A loop tyrosine stood out in the binding site of the target, a PH domain-containing protein, where it was flanked by the CDR-L3 of an antibody Fv. Nearby, CDR-H2 met a patch of hydrophobic and acidic residues, and CDR-H3 lay against a strand.

Target sequence: MEQQIEAKLTGTDSTIDGTLEPIAYGNFTKAYEFKSVDGTLHLIIAQEADGGWIRLTGTEPYLSSWIDELAAQVG

Starting Fv: VH: QVQLVQSGAEVKKPGASVKVSCKASGYTFTRSFFVWVRQAPGQGLEWMGDLLGSDGQTFYSENFKGRVTMTRDTSTSTVYMELSSLRSEDTAVYYCARTDVDYLNRLHWGQGTLVTVSS VL: DIQMTQSPSSLSASVGDRVTITCQASQDIFGFVSWYQQKPGKAPKLLIYYADNLEDGVPSRFSGSGSGQDYTLTISSLQPEDFATYYCLQEYRPPYTFGQGTKLEIK

Folding the sequences together gives this model.
Amino acid sequence: MEQQIEAKLTGTDSTIDGTLEPIAYGNFTKAYEFKSVDGTLHLIIAQEADGGWIRLTGTEPYLSSWIDELAAQVG
Amino acid sequence: QVQLVQSGAEVKKPGASVKVSCKASGYTFTRSFFVWVRQAPGQGLEWMGDLLGSDGQTFYSENFKGRVTMTRDTSTSTVYMELSSLRSEDTAVYYCARTDVDYLNRLHWGQGTLVTVSS
Amino acid sequence: DIQMTQSPSSLSASVGDRVTITCQASQDIFGFVSWYQQKPGKAPKLLIYYADNLEDGVPSRFSGSGSGQDYTLTISSLQPEDFATYYCLQEYRPPYTFGQGTKLEIK
């Protein structure tokens, strides 16, 4: 769970490539930091107690579907 | 229409506890991230901890861990901060603040609650 | 923990002056900084979020800038109502931390 992984998001015109790294964030059991390779997109996501995922902070604007895409890639 | 309304000023003796309430009106409570901040007279802002409205998860400052408890009541859209074992240096204005979990880093603040700790 | 060092601690300026206040983080915070204005006896009021986004209803003379560890709040032409204390807040990682404040006084 310490290792970052390669991750991809679906962009409007192309794939957004980046890395997804597990992080400690408050008392969340699971939290991850996504950074795109080109430096334009930065998202921190965490899993709530019911298993749903939320964005805690990051680049604006963002697509809510990206949270779901990242969640699928950490599993 | 949206607002955070805090309970009134309190005077306490050293060793007592205080519980401050913060009612969030006009917000979706389960989409709210609440923060408690205090400000001693003439001093800066000090973060005490936070609470996630959706599941009640908390994270406390090490400076207050063991003396602070933050809770919520979703049926009344209210968050609470309780500080125990009060000391004179706990005299401060206590603020609640809220941001939407999806629109980050945009804290809007309650009016503050003065807590005075004196013998 | 991420430390926020705000400068100057206090500043005297005249109406019409351009004012610059800085915050330096102890590590990269990737623009996750907000700026607040506080007048005596009042709650802080949000001015700038995510480094450079102006909050609705805040006058356009306020602007934010910076990246990495170094962030700046600028007031382009100071008005009488701008005399207040200003705080930065980092929101990258908990514990969230404030700068110590900058008191802006009339000269």
């Amino acid at each position: 769970m310490e290792q970052q992984i390669e991750a991809k998001l679906t962009g409007t015109d192309s794939t957004i490539d980046g890395t997804l790294e597990p992080i400690a964030y408050g008392n969340f059991t699971k939290a991850y930091e996504f950074k795109s390779v080109d430096g334009t997109l930065h998202l921190i996501i965490a899993q709530e107690a019911d298993g749903g995922w939320i964005r805690l902070t990051g680049t604006e604007p963002y697509l809510s579907s990206w949270i779901d895409e990242l969640a699928a890639q950490v599993g | 229409q949206v607002q955070l309304v805090q309970s009134g000023a309190e005077v306490k003796k050293p060793g007592a506890s205080v519980k401050v309430s913060c009612k969030a009106s006009g917000y979706t409570f389960t989409r709210s991230f609440f923060v408690w901040v205090r400000q001693a007279p003439g001093q800066g802002l000090e973060w005490m901890g936070d609470l996630l409205g959706s599941d009640g998860q908390t994270f406390y400052s090490e400076n207050f861990k063991g003396r602070v408890t933050m809770t919520r009541d979703t049926s009344t859209s209210t968050v609470y901060m309780e500080l125990s074992s009060l000391r004179s240096e706990d005299t401060a204005v206590y603020y609640c603040a809220r941001t939407d979990v999806d629109y980050l880093n945009r804290l809007h603040w309650g009016q503050g609650t003065l807590v005075t700790v004196s013998s | 923990d991420i430390q926020m060092t705000q400068s100057p601690s206090s500043l005297s300026a005249s109406v019409g002056d351009r004012v610059t206040i800085t915050c330096q983080a102890s590590q990269d915070i990737f623009g996750f900084v907000s700026w607040y204005q506080q007048k005596p006896g009042k709650a802080p009021k949000l001015l700038i979020y995510y480094a450079d986004n102006l909050e609705d209803g805040v006058p356009s003379r306020f602007s934010g800038s910076g990246s990495g560890q170094d962030y700046t709040l600028t007031i382009s032409s100071l008005q009488p109502e701008d005399f207040a204390t200003y705080y930065c807040l980092q929101e990258y990682r908990p514990p969230y931390t404030f700068g110590q404040g900058t008191k802006l006084e009339i000269k």

All structures here were predicted, and every outcome was computed from them rather than measured. H: and L: mark the binder's heavy and light chains, unprefixed residues belong to the target, and numbering is sequential along each chain. Each mutant was compared with its parent, the best design up to that point.

## Mutant 1

H:F59Y+L:Y92F added one hydroxyl and removed another. H:F59 had rested on G26, while L:Y92 touched I44 and hydrogen-bonded to E33. Carrying both changes, the binder formed a far weaker predicted interaction than the parent, which was retained. No reliable bound arrangement emerged, so the contacts could not explain the loss.

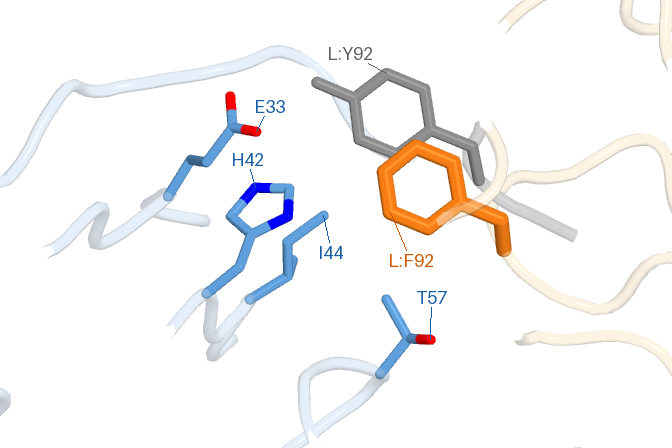
L:Y92F beside E33, H42, I44 and T57, with the old side chain gray, the new one orange and target residues blue. Here and below, any dashes link polar atoms that lie close in one sampled model; a bond that most other predictions lack is treated as absent in the text.

## Mutant 2

H:L104R+L:Y96F replaced a leucine that grazed R55, T57, G58 and E60, and a tyrosine hydrogen-bonded to Y25. According to the prediction, the binder was about as good at holding the target, and the parent stayed. H:R104 bonded to the L56 backbone and, through its own backbone, to E60, while L:F96 merely leaned on Y25. Gains and losses may have cancelled.

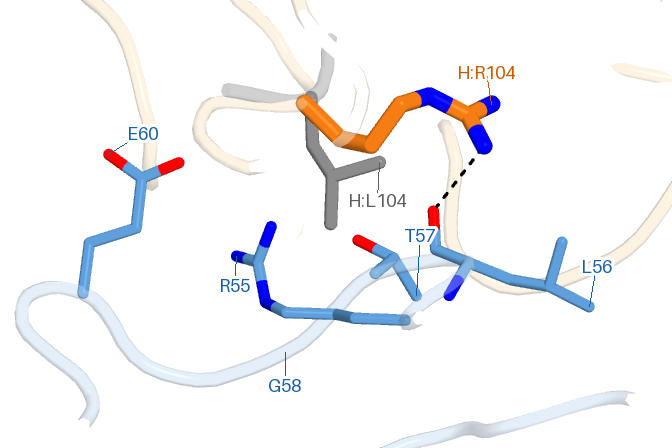
H:L104R beside R55, L56, T57 and E60.

## Mutant 3

Before H:D55H+H:F59W+H:N105Q, the aspartate bonded to the A49 backbone near acidic E48, the phenylalanine touched G26, and the asparagine brushed T57. The mutant was predicted to associate more readily and became the parent. H:H55 hydrogen-bonded to E48 and D50, H:W59 covered G26 and F28, and H:Q105 remained peripheral. Relief of charge repulsion and broader packing could both have helped.

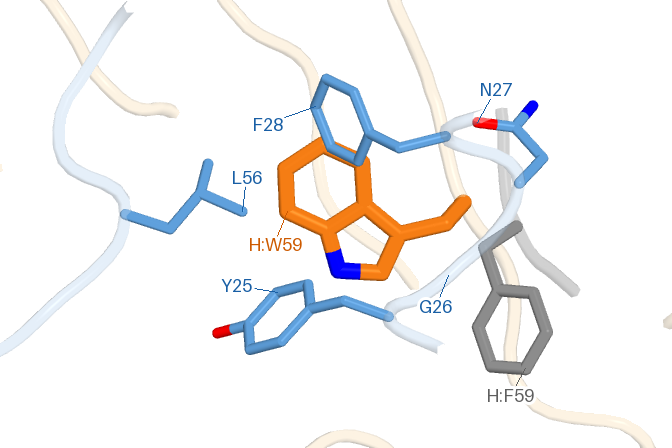
H:F59W beside Y25, G26, N27 and F28.

## Mutant 4

L:F32S removed a ring lying against H42, T57 and G58. The modelled interface was plausibly less stable, and the change was dropped. Serine hydrogen-bonded to T57 and L:Y50 gained contacts nearby, but these apparently could not replace the ring's packing.

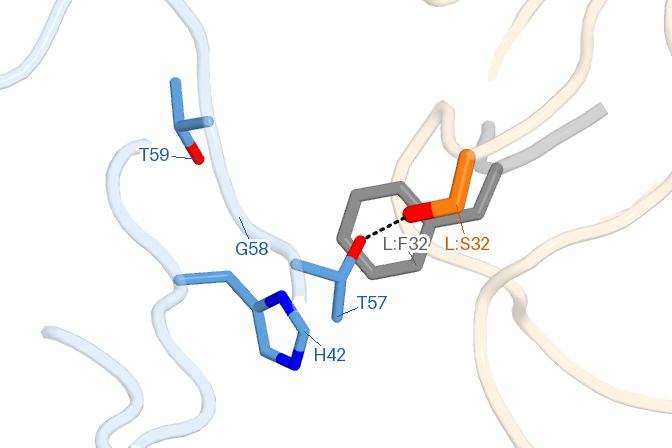
L:F32S beside H42, T57 and G58.

## Mutant 5

L:F32Y added a hydroxyl to the same ring over H42, T57 and G58. Carrying it, the binder formed a weaker predicted interaction, so phenylalanine stayed. Tyrosine hydrogen-bonded to H42 but lost its packing against T57, perhaps because the site accommodated a polar tip only at a cost.

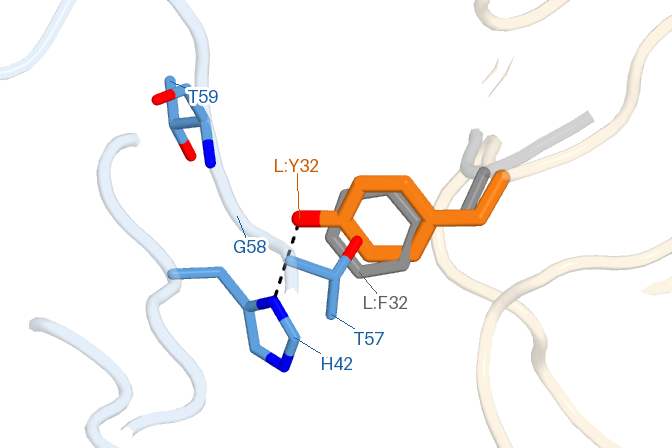
L:F32Y beside H42, T57 and G58.

## Mutant 6

L:R93N shortened an arginine that lay along I23 and Y25 and formed a salt bridge with E33. According to the prediction, this made the binder far worse at holding the target, and it was discarded. The mutant could not be placed with confidence. Short, neutral asparagine presumably lacked both the necessary reach and the charge.

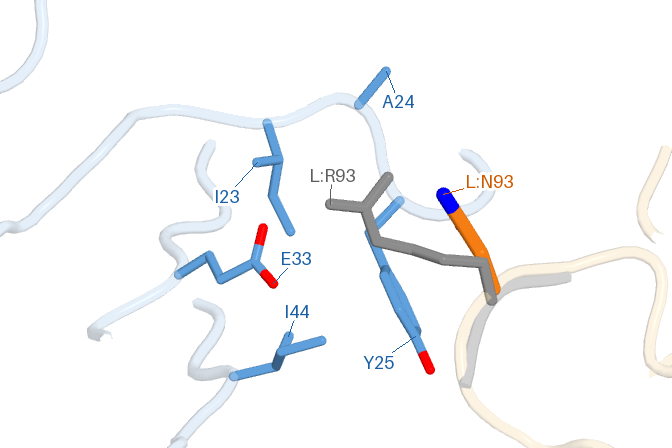
L:R93N beside I23, Y25 and E33.

## Mutant 7

H:L104R+L:E91L replaced a leucine that now packed against L56 and T57, and a glutamate that skimmed Y25 and T57. The mutant was predicted to associate far more readily and became the parent. H:R104 added a hydrogen bond to the L56 backbone, H:F33 reached L56, and L:Y50 reached E60, although L:L91 hardly met the target. Both changes made the binder more positive, which may have suited this acidic target. Arginine had brought no net gain in mutant 2, so it could not be credited alone.

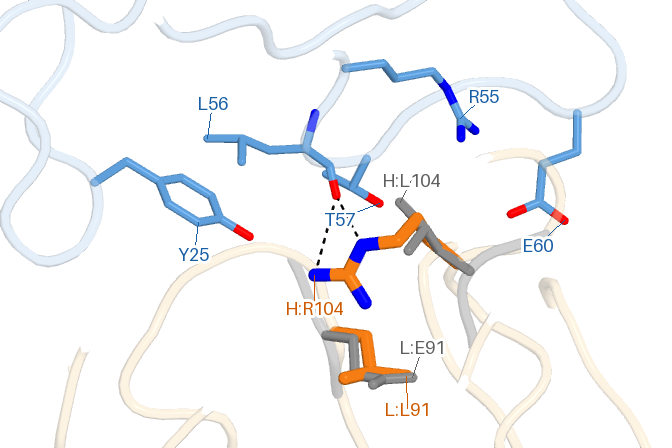
H:L104R+L:E91L beside Y25, L56, T57 and E60.

## Mutant 8

Before H:F33L+H:L52I+H:H55Y, the phenylalanine covered I54 and L56, the leucine touched F28, and the histidine bonded to E48 and D50. The modelled interface afterwards was far less stable, and the parent stood. H:L33 had no lasting contact, H:I52 only grazed the surface, and H:Y55 met E48 without hydrogen bonding. Looser packing and lost polar bonds probably added up.

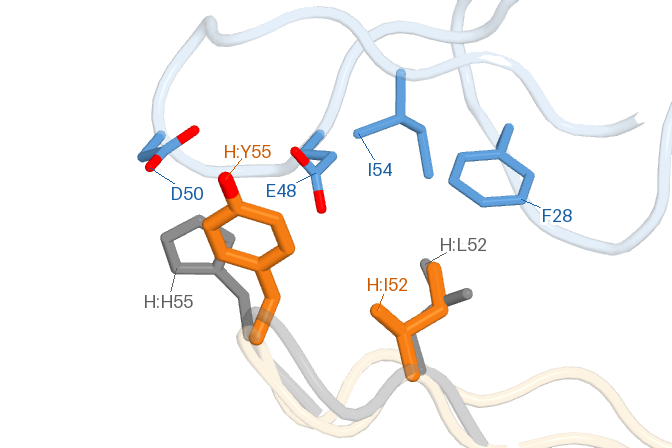
H:H55Y+H:L52I beside F28, E48, D50 and I54.

## Mutant 9

L:F30W+L:Y96E altered a ring resting on K35 and H42, and the tyrosine bonded to Y25. Carrying the pair, the binder formed a far weaker predicted interaction and was set aside. Tryptophan kept the same partners, whereas glutamate had no stable contact. Uncovering Y25 was a likely cause, though neither change was tested alone.

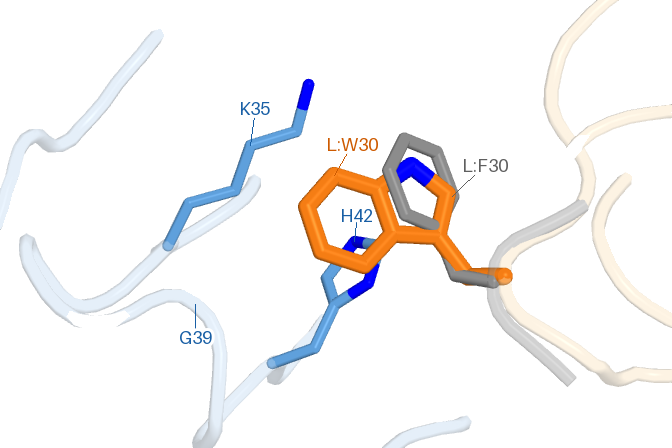
L:F30W beside K35, G39 and H42.

## Mutant 10

H:T99S removed a methyl group from a CDR-H3 residue with no persistent target contact. According to the prediction, it made the binder better at holding the target, and it was carried forward. Serine likewise stayed clear. Elsewhere, the L:Y92 backbone gained a hydrogen bond to Y25, and H:R104 stopped packing against L56. Direct contacts did not explain the gain, which may have reflected loop shape.

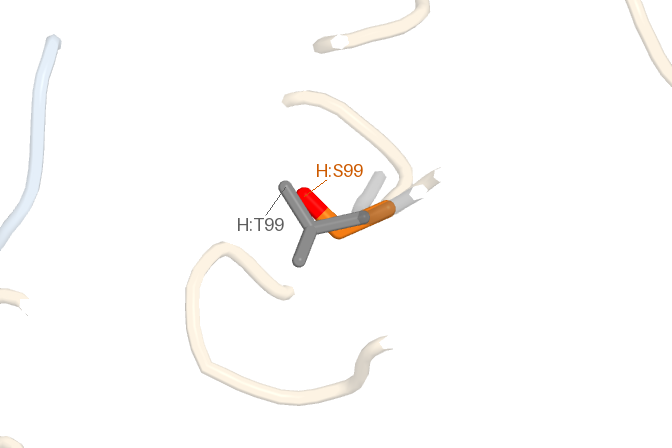
H:T99S, with no target residue near enough to be drawn.

## Mutant 11

H:W59V+H:Q105N+L:F32S shrank the tryptophan over G26 and F28, a glutamine now bonded to T57, and the ring over H42, T57 and G58. The mutant was predicted to associate far less readily and was not kept. Valine touched Y25 and G26 but missed F28, asparagine bonded to E60 instead, and serine scarcely reached T57. Lost aromatic surface probably contributed, as in mutant 4.

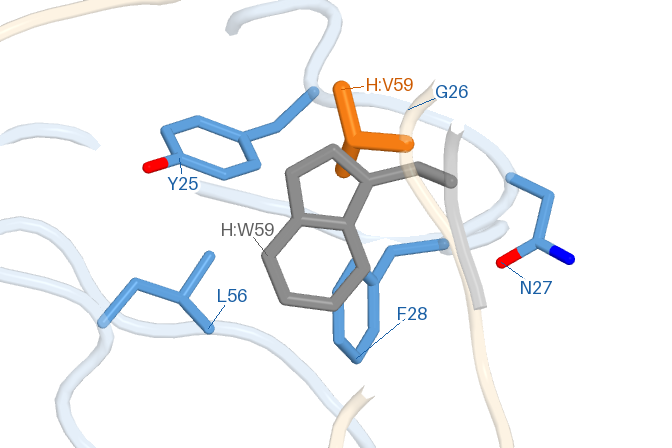
H:W59V beside Y25, G26 and F28.

## Mutant 12

Before H:L52Y+H:D102E+L:R93L, the leucine touched F28 and I54, the aspartate bonded to Y62 and through its backbone to R55, and the arginine paired with E33. The modelled interface afterwards was plausibly less stable, leaving the parent in place. H:Y52 traded F28 for E48, H:E102 only rested on Y62, and L:L93 held Y25 but not I23 or E33. The missing salt bridge and hydrogen bonds were likely causes.

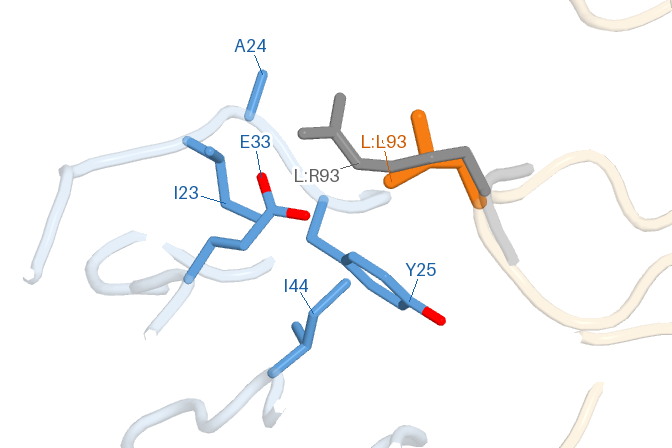
L:R93L beside I23, Y25 and E33.

## Mutant 13

H:H55S+H:W59F+H:Q105N changed the histidine against E48 and D50, the tryptophan over G26 and F28, and the glutamine bonded to T57. Carrying these, the binder formed a far weaker predicted interaction, and the parent remained. Serine bonded to E48 but left D50, phenylalanine met G26 and N27 but not F28, and asparagine lost the T57 bond. The smaller side chains seemed to fall short.

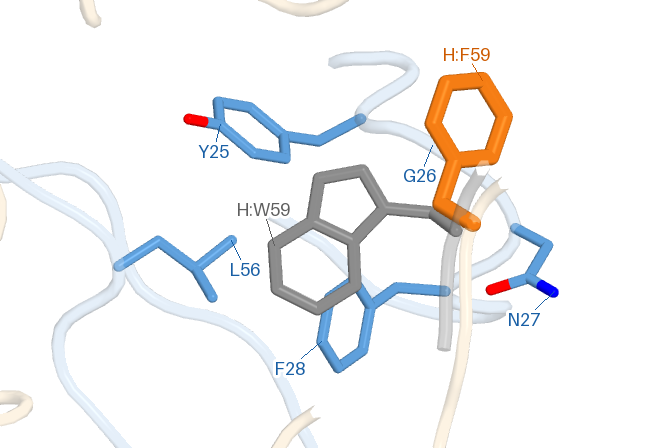
H:W59F beside G26, N27 and F28.

## Mutant 14

H:F33Y+L:Y50N changed a ring on L56 and another on T59 and E60. According to the prediction, the pair made the binder far worse at holding the target, and it was rejected. H:Y33 kept L56 and bonded to the R55 backbone, while L:N50 exchanged packing for a bond to E60. The new hydrogen bonds may not have repaid the lost packing and the cost of shedding water.

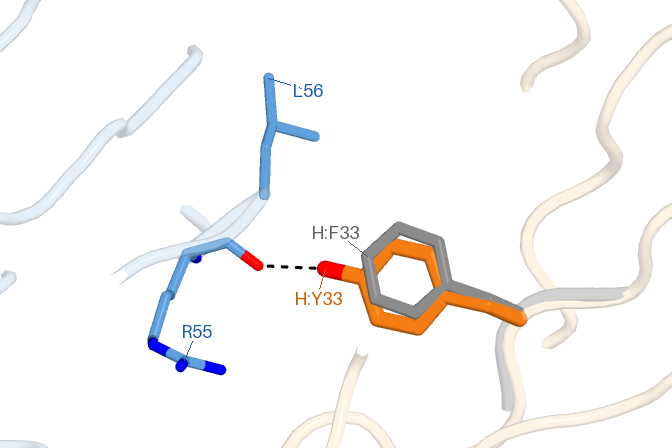
H:F33Y beside R55 and L56.

## Mutant 15

H:W59F+L:F32Y+L:Y96F exchanged rings that met, respectively, G26 and F28, the H42 patch, and Y25. The modelled interface was far less stable, and the parent was kept. H:F59 lost F28, and L:F96 barely reached Y25. L:Y32 bonded to H42 and the backbones of G58 and T59, but as in mutant 5, extra hydrogen bonding apparently did not compensate.

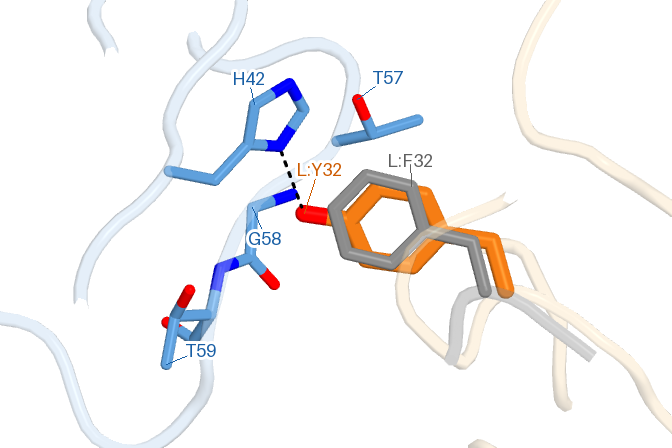
L:F32Y beside H42, T57, G58 and T59.

## The final design and its site

The best design was mutant 10, carrying H:D55H+H:F59W+H:T99S+H:L104R+H:N105Q+L:E91L. It was predicted to bind far better than the starting Fv, and its interface was modelled with confidence.

Final Fv: VH: QVQLVQSGAEVKKPGASVKVSCKASGYTFTRSFFVWVRQAPGQGLEWMGDLLGSHGQTWYSENFKGRVTMTRDTSTSTVYMELSSLRSEDTAVYYCARSDVDYRQRLHWGQGTLVTVSS VL: DIQMTQSPSSLSASVGDRVTITCQASQDIFGFVSWYQQKPGKAPKLLIYYADNLEDGVPSRFSGSGSGQDYTLTISSLQPEDFATYYCLQLYRPPYTFGQGTKLEIK

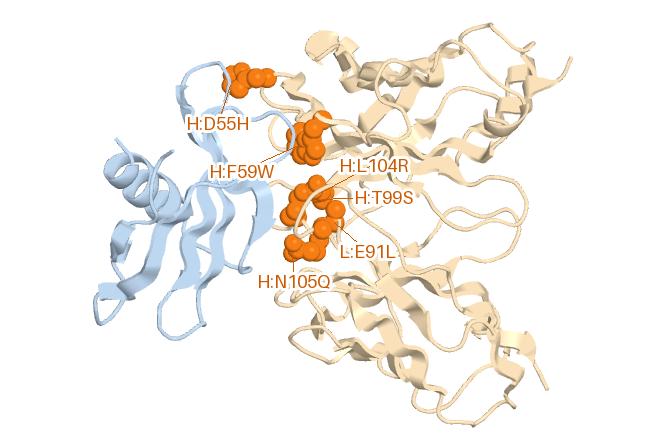
The final complex, with the target pale blue, the binder pale orange and the changed side chains as orange spheres.

The predictions favored broad aromatic packing supported by well-placed polar groups. Single changes gave the clearest evidence, supporting arginine at L:93 to span I23 and Y25 and pair with E33, phenylalanine at L:32 over H42, T57 and G58, and serine at H:99 behind the interface.

Combined changes pointed, less certainly, to tryptophan at H:59 to reach F28, histidine at H:55 beside E48 and D50, glutamine at H:105 by T57, and arginine at H:104 together with leucine at L:91. The favored designs also kept tyrosines at L:50, L:92 and L:96, hydrophobic H:F33 and H:L52 against the F28, I54 and L56 patch, and H:D102 bonded to Y62. The models argued against shrinking the interface rings, placing acids beside the target's own, and giving up close packing for an extra hydrogen bond.